# Substitutions in a minibinder for a Streptomyces protein

The surface this binder covers is mostly helical, with exposed tryptophans set among small and polar residues. It belongs to a peptidoglycan binding-like domain-containing protein from Streptomyces, and the sequence shown may be just one domain. Every structure here is computed, and every verdict on binding comes from a prediction about the interface rather than a measurement.

Target: MRLLTRTIVTLTAAAGLAAGSLTGASAGFAATAPAAHPAATSRTAVPLATVNLGLNATQAGYVQCWLKANWGYTGRIDGELGTNSWKAFQRNLRTHWGYTGAIDGEVGGGTVSALQRLLRNWGYTGAIDGIAGSGTQAAFKQFAGGCAGWC

Starting binder, 66 residues: DKEVKKLKKKYKRHIRKAMKDLNPANKKILRAFLKLIEAGDNEDELHAIMEKLMPIMAKFRKEQQQ

Predicted starting complex, target first:
């Protein structure tokens, strides 16, 4: 009864050779995003909590298309991953990637750790450390590219 | 059951769109995923299948650009 699903995962895991290991390993090596650490504080005067983790507006829009199609995002495709975008993403991360925190739209260490587990399929090779460093951001850009077809 | 049918239709359309212009070997792989989507019983299963498929489709797209 569940044999087909397990067989699919096994056969798809063999095909996983194609997706996860090649794109992230080659894309994420350079020190390209030195500003990641101070970015969390740049919005202290603004109540909106947009957290794009290095995505530009186009890339973030792609992620929003995927969230709208699959994870209950009801907001605009505006290229700004705000609280509602991240609530939708946290539902995915809870369902598939081991997120155990609240669906609150807060991009904390638990959210980033679960995201990093997802991003292992998109070339992330670093530690699951809850820190959205350059390797995480490079893989996130690859994931965003994979989302484009949902627009 | 209505939501499952709706999700199947959405996912099959997405996969077929991604299959366009792929080589025969990669099309065969995506056709196998179409069968798995059709056989799925619930939303969680369909989501899991698509979660595994997305990076595969992205890789095939890159190969086609070569």
């Amino acid at each position: 009864m569940r044999l087909l699903t397990r067989t699919i995962v096994t056969l798809t895991a063999a095909a996983g050779l194609a997706a996860g290991s090649l794109t992230g390993a080659s894309a994420g090596f350079a020190a390209t995003a030195p500003a990641a650490h101070p970015a969390a504080t740049s919005r202290t005067a603004v109540p909106l909590a947009t957290v794009n983790l290095g995505l530009n507006a186009t890339q973030a829009g792609y992620v929003q298309c995927w969230l709208k199609a699959n994870w209950g995002y009801t907001g605009r495709i505006d290229g700004e991953l705000g609280t509602n975008s991240w609530k939708a993403f946290q539902r995915n991360l809870r369902t598939h990637w081991g997120y155990t925190g609240a669906i609150d739209g807060e991009v904390g260490g638990g959210t980033v750790s679960a995201l990093q587990r997802l991003l292992r399929n998109w070339g992330y090779t670093g530690a699951i450390d809850g820190i959205a460093g350059s390797g995480t951001q490079a893989a996130f850009k690859q994931f965003a590219g994979g989302c484009a077809g949902w627009c | 059951d209505k939501e499952v049918k709706k999700l199947k239709k959405k996912y099959k359309r997405h996969i077929r769109k991604a299959m366009k212009d792929l080589n025969p070997a990669n099309k065969k792989i995506l056709r196998a995923f179409l069968k798995l989507i059709e056989a799925g019983d619930n939303e969680d299963e369909l989501h899991a299948i698509m979660e595994k498929l997305m990076p595969i489709m992205a890789k095939f797209r890159k190969e086609q650009q070569q």

The binder's first helix initially lies against target A69, N70, G149 and W150, while its third runs from target W71 and H96 past W122 to Q142. Each design is compared with the parent sequence, meaning the best so far.

## D41E

How does D41E look for binding?

Prediction: Unremarkable, with binding unchanged. This binder loop position makes no lasting target contact with either acidic side chain. The parent sequence stays.

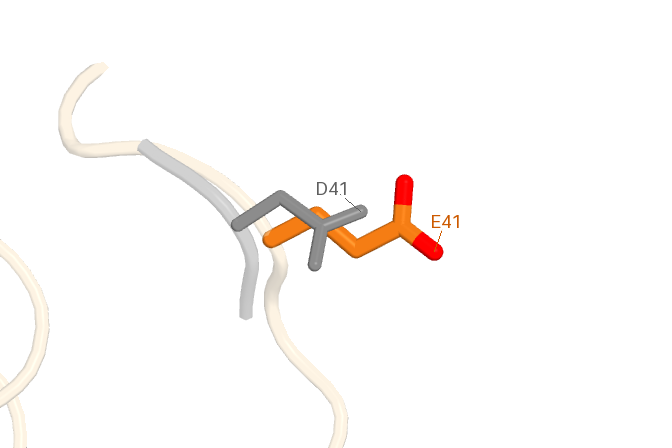
D41E, with no target residue close enough to draw; close-ups show old side chains in gray, new ones in orange and target residues in blue. The close-ups each come from a single predicted structure, whose polar contacts are dashed; the text counts only contacts that most of the models share.

## E51K

Is the E51K design expected to bind more strongly or more weakly?

Prediction: Much more weakly. Binder E51, in the third helix, hydrogen-bonds to target N92 and W97 and rests against H96. Lysine lies against H96 and W97 but forms neither bond. The binder shifts, its K10 and M50 leave target W150, and its Y11 loses a hydrogen bond to target N70. A positive charge probably suits this aromatic patch poorly, and it is not kept.

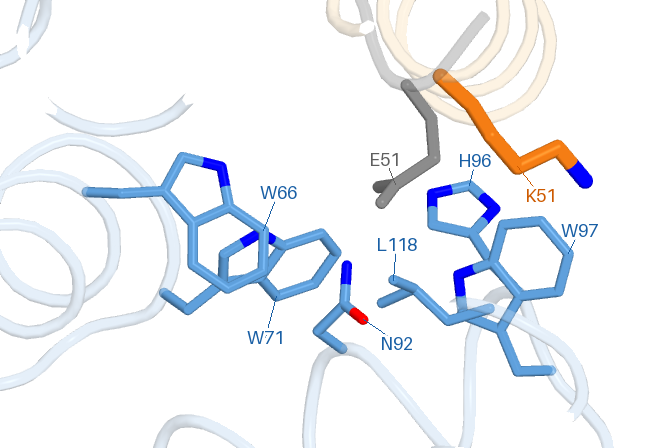
E51K with target W66, W71, N92, H96, W97 and L118.

## H47I

Is binding gained or reduced with H47I?

Prediction: Reduced. Isoleucine meets target W71 as histidine does, but farther along the third helix, binder K62 loses its hydrogen bond to target Q142. A branched side chain may fit here less well than a flat ring, so histidine stays.

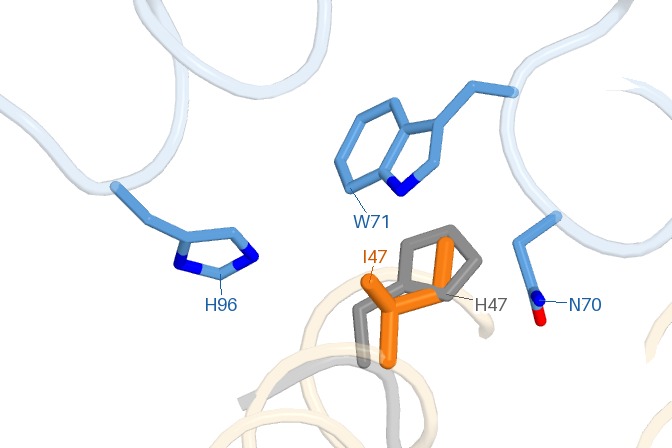
H47I with target N70, W71 and H96.

## F33N

Say we put F33N into the binder. Gain, loss, or no real change in binding?

Prediction: No real change. Neither residue at this second-helix position holds a contact with the target, and the substitution is set aside.

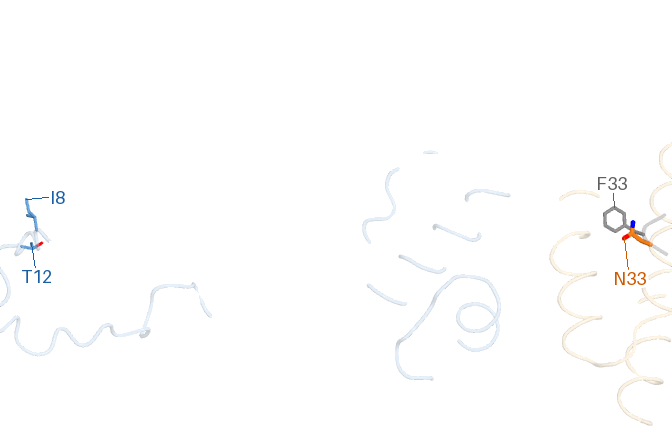
F33N with target I8 and T12.

## H14Y

Would H14Y make the binder better?

Prediction: Probably not; it looks far worse. Both rings touch target G149 and W150 from the first helix. Binder M54 gains target F143, while binder K10 loses W150. The larger ring may crowd its neighbours, though these changes hardly explain so large a drop. H14 remains.

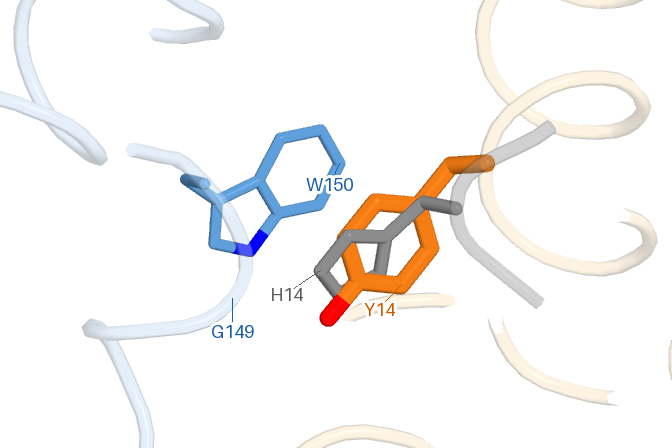
H14Y with target G149 and W150.

## E51M

How does E51M look for binding?

Prediction: Promising; binding improves. Methionine gives up glutamate's hydrogen bonds to target N92 and W97 and instead nestles against W66, W97 and L118. A flexible, uncharged side chain plausibly suits these oily surfaces, since it avoids the cost of pulling a charge out of water. This design becomes the parent sequence.

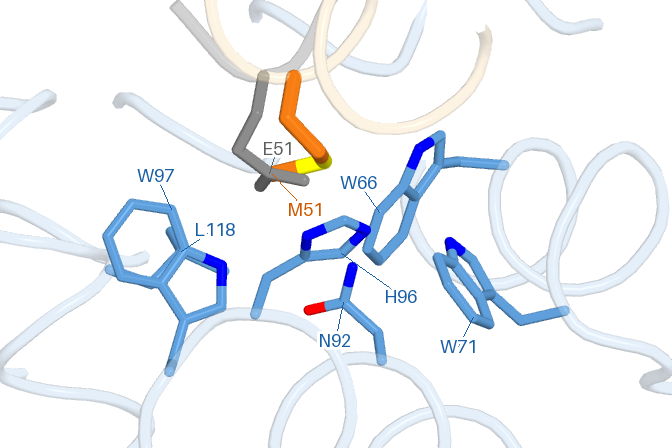
E51M with target W66, W71, N92, H96, W97 and L118.

## K10Y, K52R and P55G

With K10Y, K52R and P55G together, is binding stronger or weaker?

Prediction: Much weaker, and the model cannot place the binder reliably. In the parent sequence, K10 hydrogen-bonds to the backbone of target A69 and touches W150, P55 meets target W122, and K52 has no lasting contact. Tyrosine lacks lysine's flexible reach and glycine can loosen a helix, but no single substitution can be blamed. None is kept.

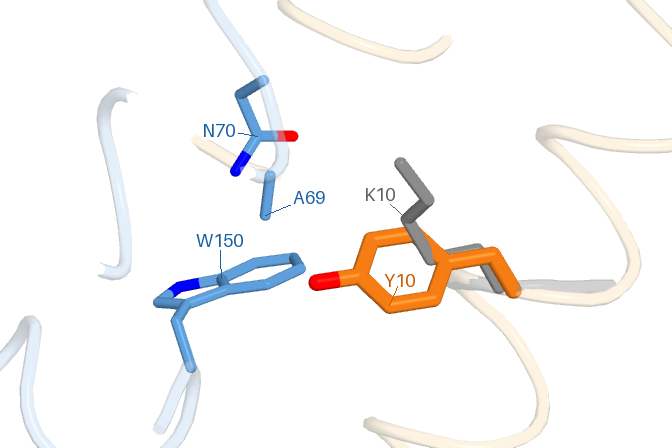
K10Y overlaid on the parent pose, with target A69, N70 and W150.

## L36V, M50H and M51Q

Is binding gained or reduced with L36V, M50H and M51Q?

Prediction: Greatly reduced, with no trustworthy placement of the binder. Its L36 makes no steady target contact, but M50 normally covers target W150, and M51 meets W66, W97 and L118. Making both methionines polar may cost too much hydrophobic contact, although the effects cannot be separated. The parent sequence stands.

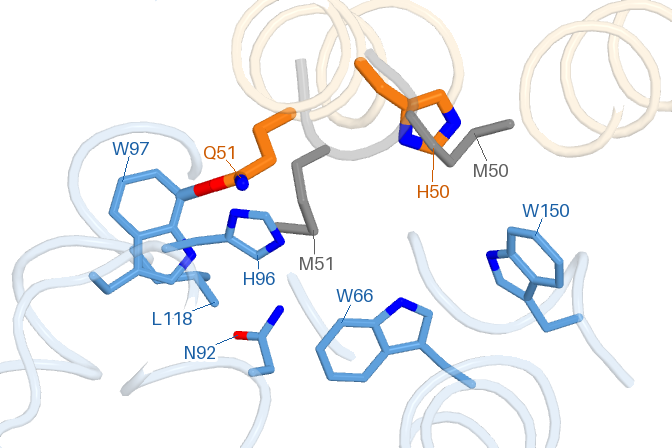
M51Q and M50H with target W66, N92, H96, W97, L118 and W150.

## H47Y

Say we put H47Y into the binder. Gain, loss, or no real change in binding?

Prediction: A large gain. Histidine touches only target W71, whereas tyrosine also lies against H96 and W97 and hydrogen-bonds to N92 and W97, the partners glutamate 51 has in the starting binder. A ring tipped with a hydroxyl appears to satisfy both the aromatic and the polar sides of this patch. The binder shifts, separating its Y11 from target N70 and its M51 from target W66. H47Y joins the parent sequence.

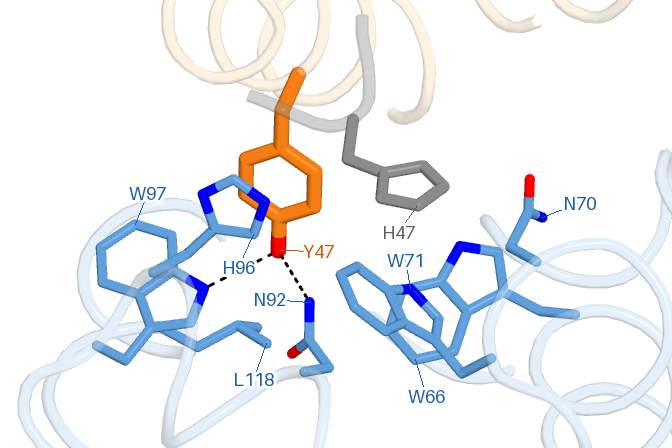
H47Y with target W66, N70, W71, N92, H96, W97 and L118.

## H14E, M50W and M54I

Would H14E, M50W and M54I make the binder better?

Prediction: Probably not; it looks far worse, and the binder's position becomes uncertain. In the parent sequence, H14 and M50 both touch target W150, and M54 meets W122 and C147. Added charge, extra bulk or branching could each disturb that fit. All are dropped.

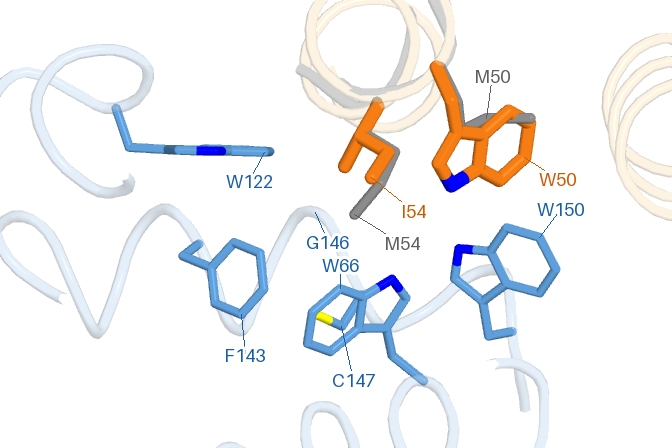
M54I and M50W overlaid on the parent pose, with target W66, W122, F143, G146, C147 and W150.

## N23S

How does N23S look for binding?

Prediction: Unremarkable, with binding about the same. Both asparagine and serine sit in a binder loop, clear of the target. N23 stays.

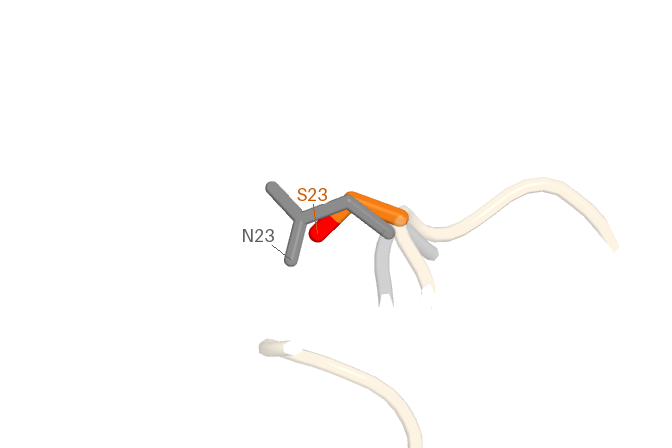
N23S, with no target residue close enough to draw.

## H14F

Is the H14F design expected to bind more strongly or more weakly?

Prediction: More weakly. Phenylalanine retains the contacts with target G149 and W150, so these do not explain the decline. Taken with H14Y, the result suggests that histidine's smaller, polar ring fits best, and it remains.

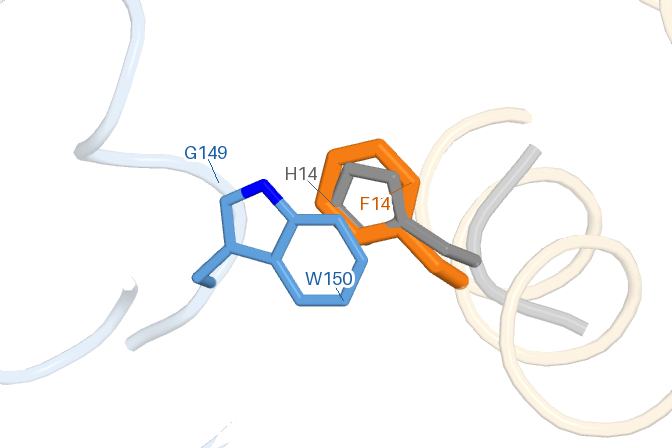
H14F with target G149 and W150.

## A32E, P55R and A58L

Is binding gained or reduced with A32E, P55R and A58L?

Prediction: Gained. Binder position 32 stays off the interface. Arginine at 55 keeps proline's contact with target W122 and adds N121. Alanine at 58 only grazes target G145 and G146, whereas leucine rests on W122, Q142 and G145. Binder Y47, M51 and M54 also pick up contacts with target N92, F143 and G146, respectively.

Longer side chains may fill the space around W122, and removing proline may steady the third helix, but the credit cannot be divided. All three substitutions enter the parent sequence.

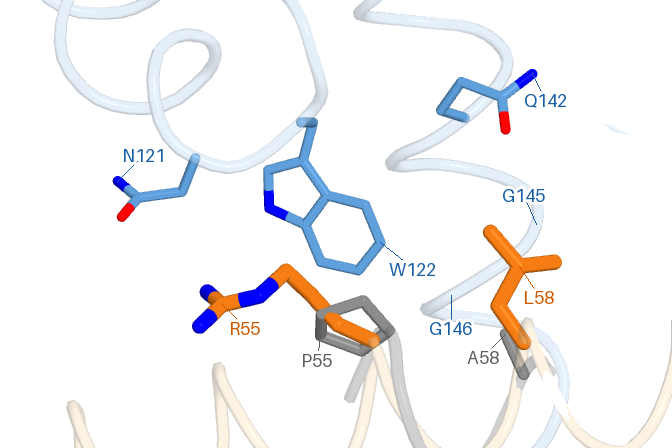
A58L and P55R with target N121, W122, Q142, G145 and G146.

## M51Q

Say we put M51Q alone into the binder. Gain, loss, or no real change in binding?

Prediction: No real change. Binder M51 now lies against target W122 and F143, and glutamine trades that packing for a hydrogen bond to W122. In this setting, an uncharged side chain of similar length seems sufficient. Methionine stays.

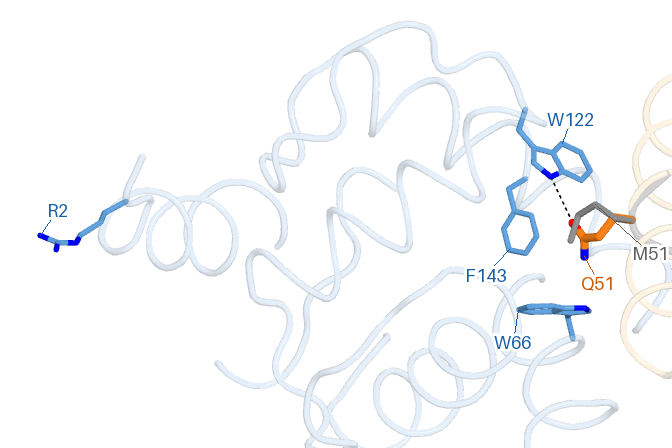
M51Q with target R2, W66, W122 and F143.

## K62R

Would K62R make the binder better?

Prediction: Probably not; it looks unchanged. Near the end of the third helix, either long basic side chain hydrogen-bonds to target Q142. Lysine is retained.

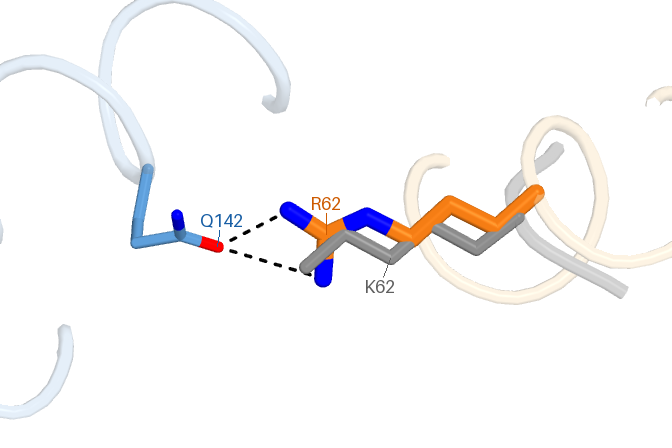
K62R with target Q142.

## R61K

How does R61K look for binding?

Prediction: Unremarkable, with binding much the same. Binder R61 hydrogen-bonds to the backbone of target G145, while lysine only brushes target Y62 and A148. That bond seems to contribute little, and the parent sequence stands.

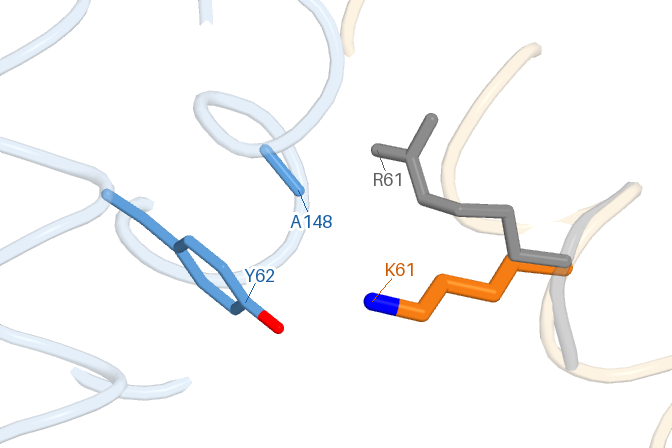
R61K, with the parent overlaid on the new pose beside target Y62 and A148.

## K17M

Is the K17M design expected to bind more strongly or more weakly?

Prediction: Neither; about equally. Lysine in the first helix just grazes target C151, and methionine makes no lasting contact, so little is at stake. K17 remains.

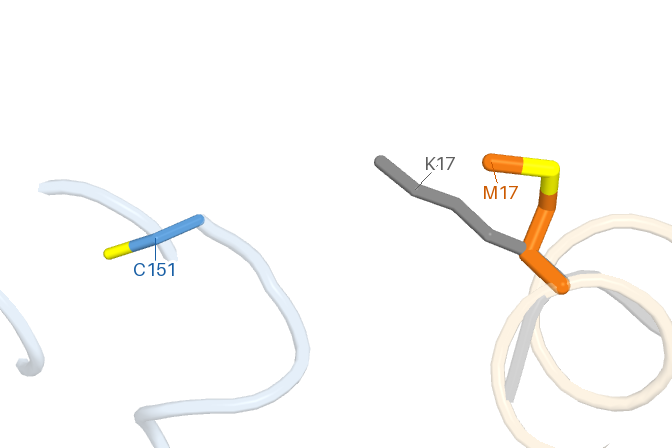
K17M with target C151.

## K10A, Y47S and M50L

Is binding gained or reduced with K10A, Y47S and M50L?

Prediction: Greatly reduced. Alanine loses lysine's hydrogen bonds to target N70 and the A69 backbone. Serine touches only target H96, giving up tyrosine's packing and hydrogen bonds with N92 and W97 and its contact with W71. Leucine still meets target W150.

Binder R55 gains a bond to the target N121 backbone, but binder Y11, H14 and L58 lose target W150, G149 and W122, respectively. Losing the tyrosine is a plausible contributor, though it is not tested alone. None is kept.

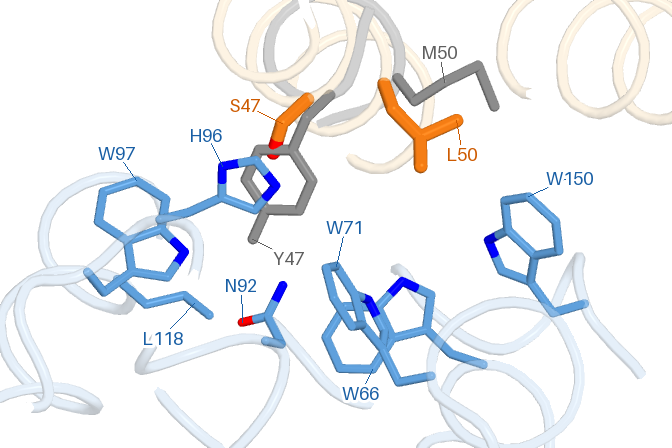
Y47S and M50L with target W66, W71, N92, H96, W97, L118 and W150.

## Y11N, D44I and K62Y

Say we put Y11N, D44I and K62Y into the binder. Gain, loss, or no real change in binding?

Prediction: No real change. Asparagine at 11 only skims target W150, where tyrosine rests against it. Isoleucine at 44 loses a hydrogen bond to target H96, and tyrosine at 62 loses one to target Q142. These outlying contacts appear dispensable, unless opposing effects cancel. The parent sequence stays.

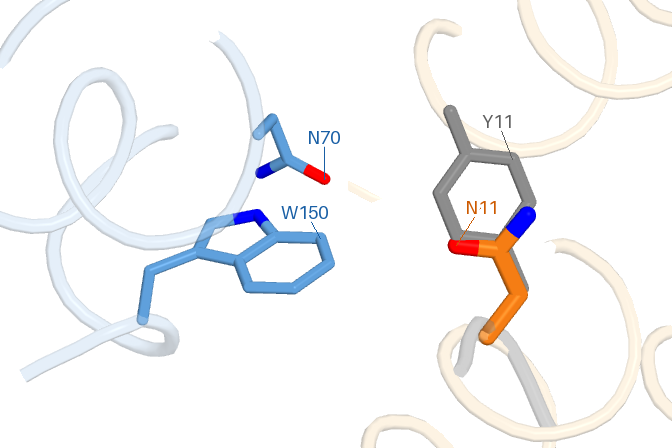
Y11N with target N70 and W150.

## The best design

The best design carries A32E, H47Y, E51M, P55R and A58L. It is predicted to bind far better than the starting binder, with a confidently modelled interface.

Final sequence: DKEVKKLKKKYKRHIRKAMKDLNPANKKILREFLKLIEAGDNEDELYAIMMKLMRIMLKFRKEQQQ

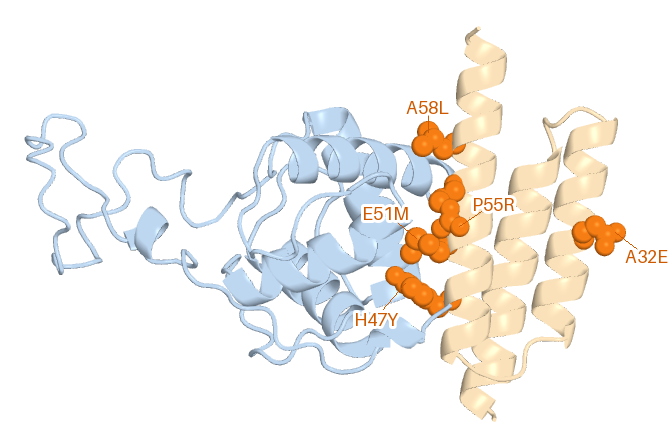
The final complex, with the target pale blue, the binder pale orange and side chains that differ from the start as orange spheres.

## What this target wants

The predictions favor a third helix that covers the target's aromatic surface. The clearest preference is tyrosine at binder position 47, lying against target W71, H96 and W97 while hydrogen-bonding to N92 and W97. Position 51 favors a flexible, uncharged side chain, either methionine or, in the final setting, glutamine. Binder R55 and L58, favored as part of a group, surround target W122.

Binder M50 against target W150, M54 among target W66, W122, F143 and C147, and K10 bonded to target A69 and N70 look worth preserving, although they are only changed in combinations. Histidine is favored at binder position 14. The tested loop positions and the outlying contacts of binder residues 11, 17, 44, 61 and 62 appear more forgiving.

The predictions argue against charge at binder position 51, especially lysine, against larger rings at 14, and against isoleucine, and possibly serine, at 47.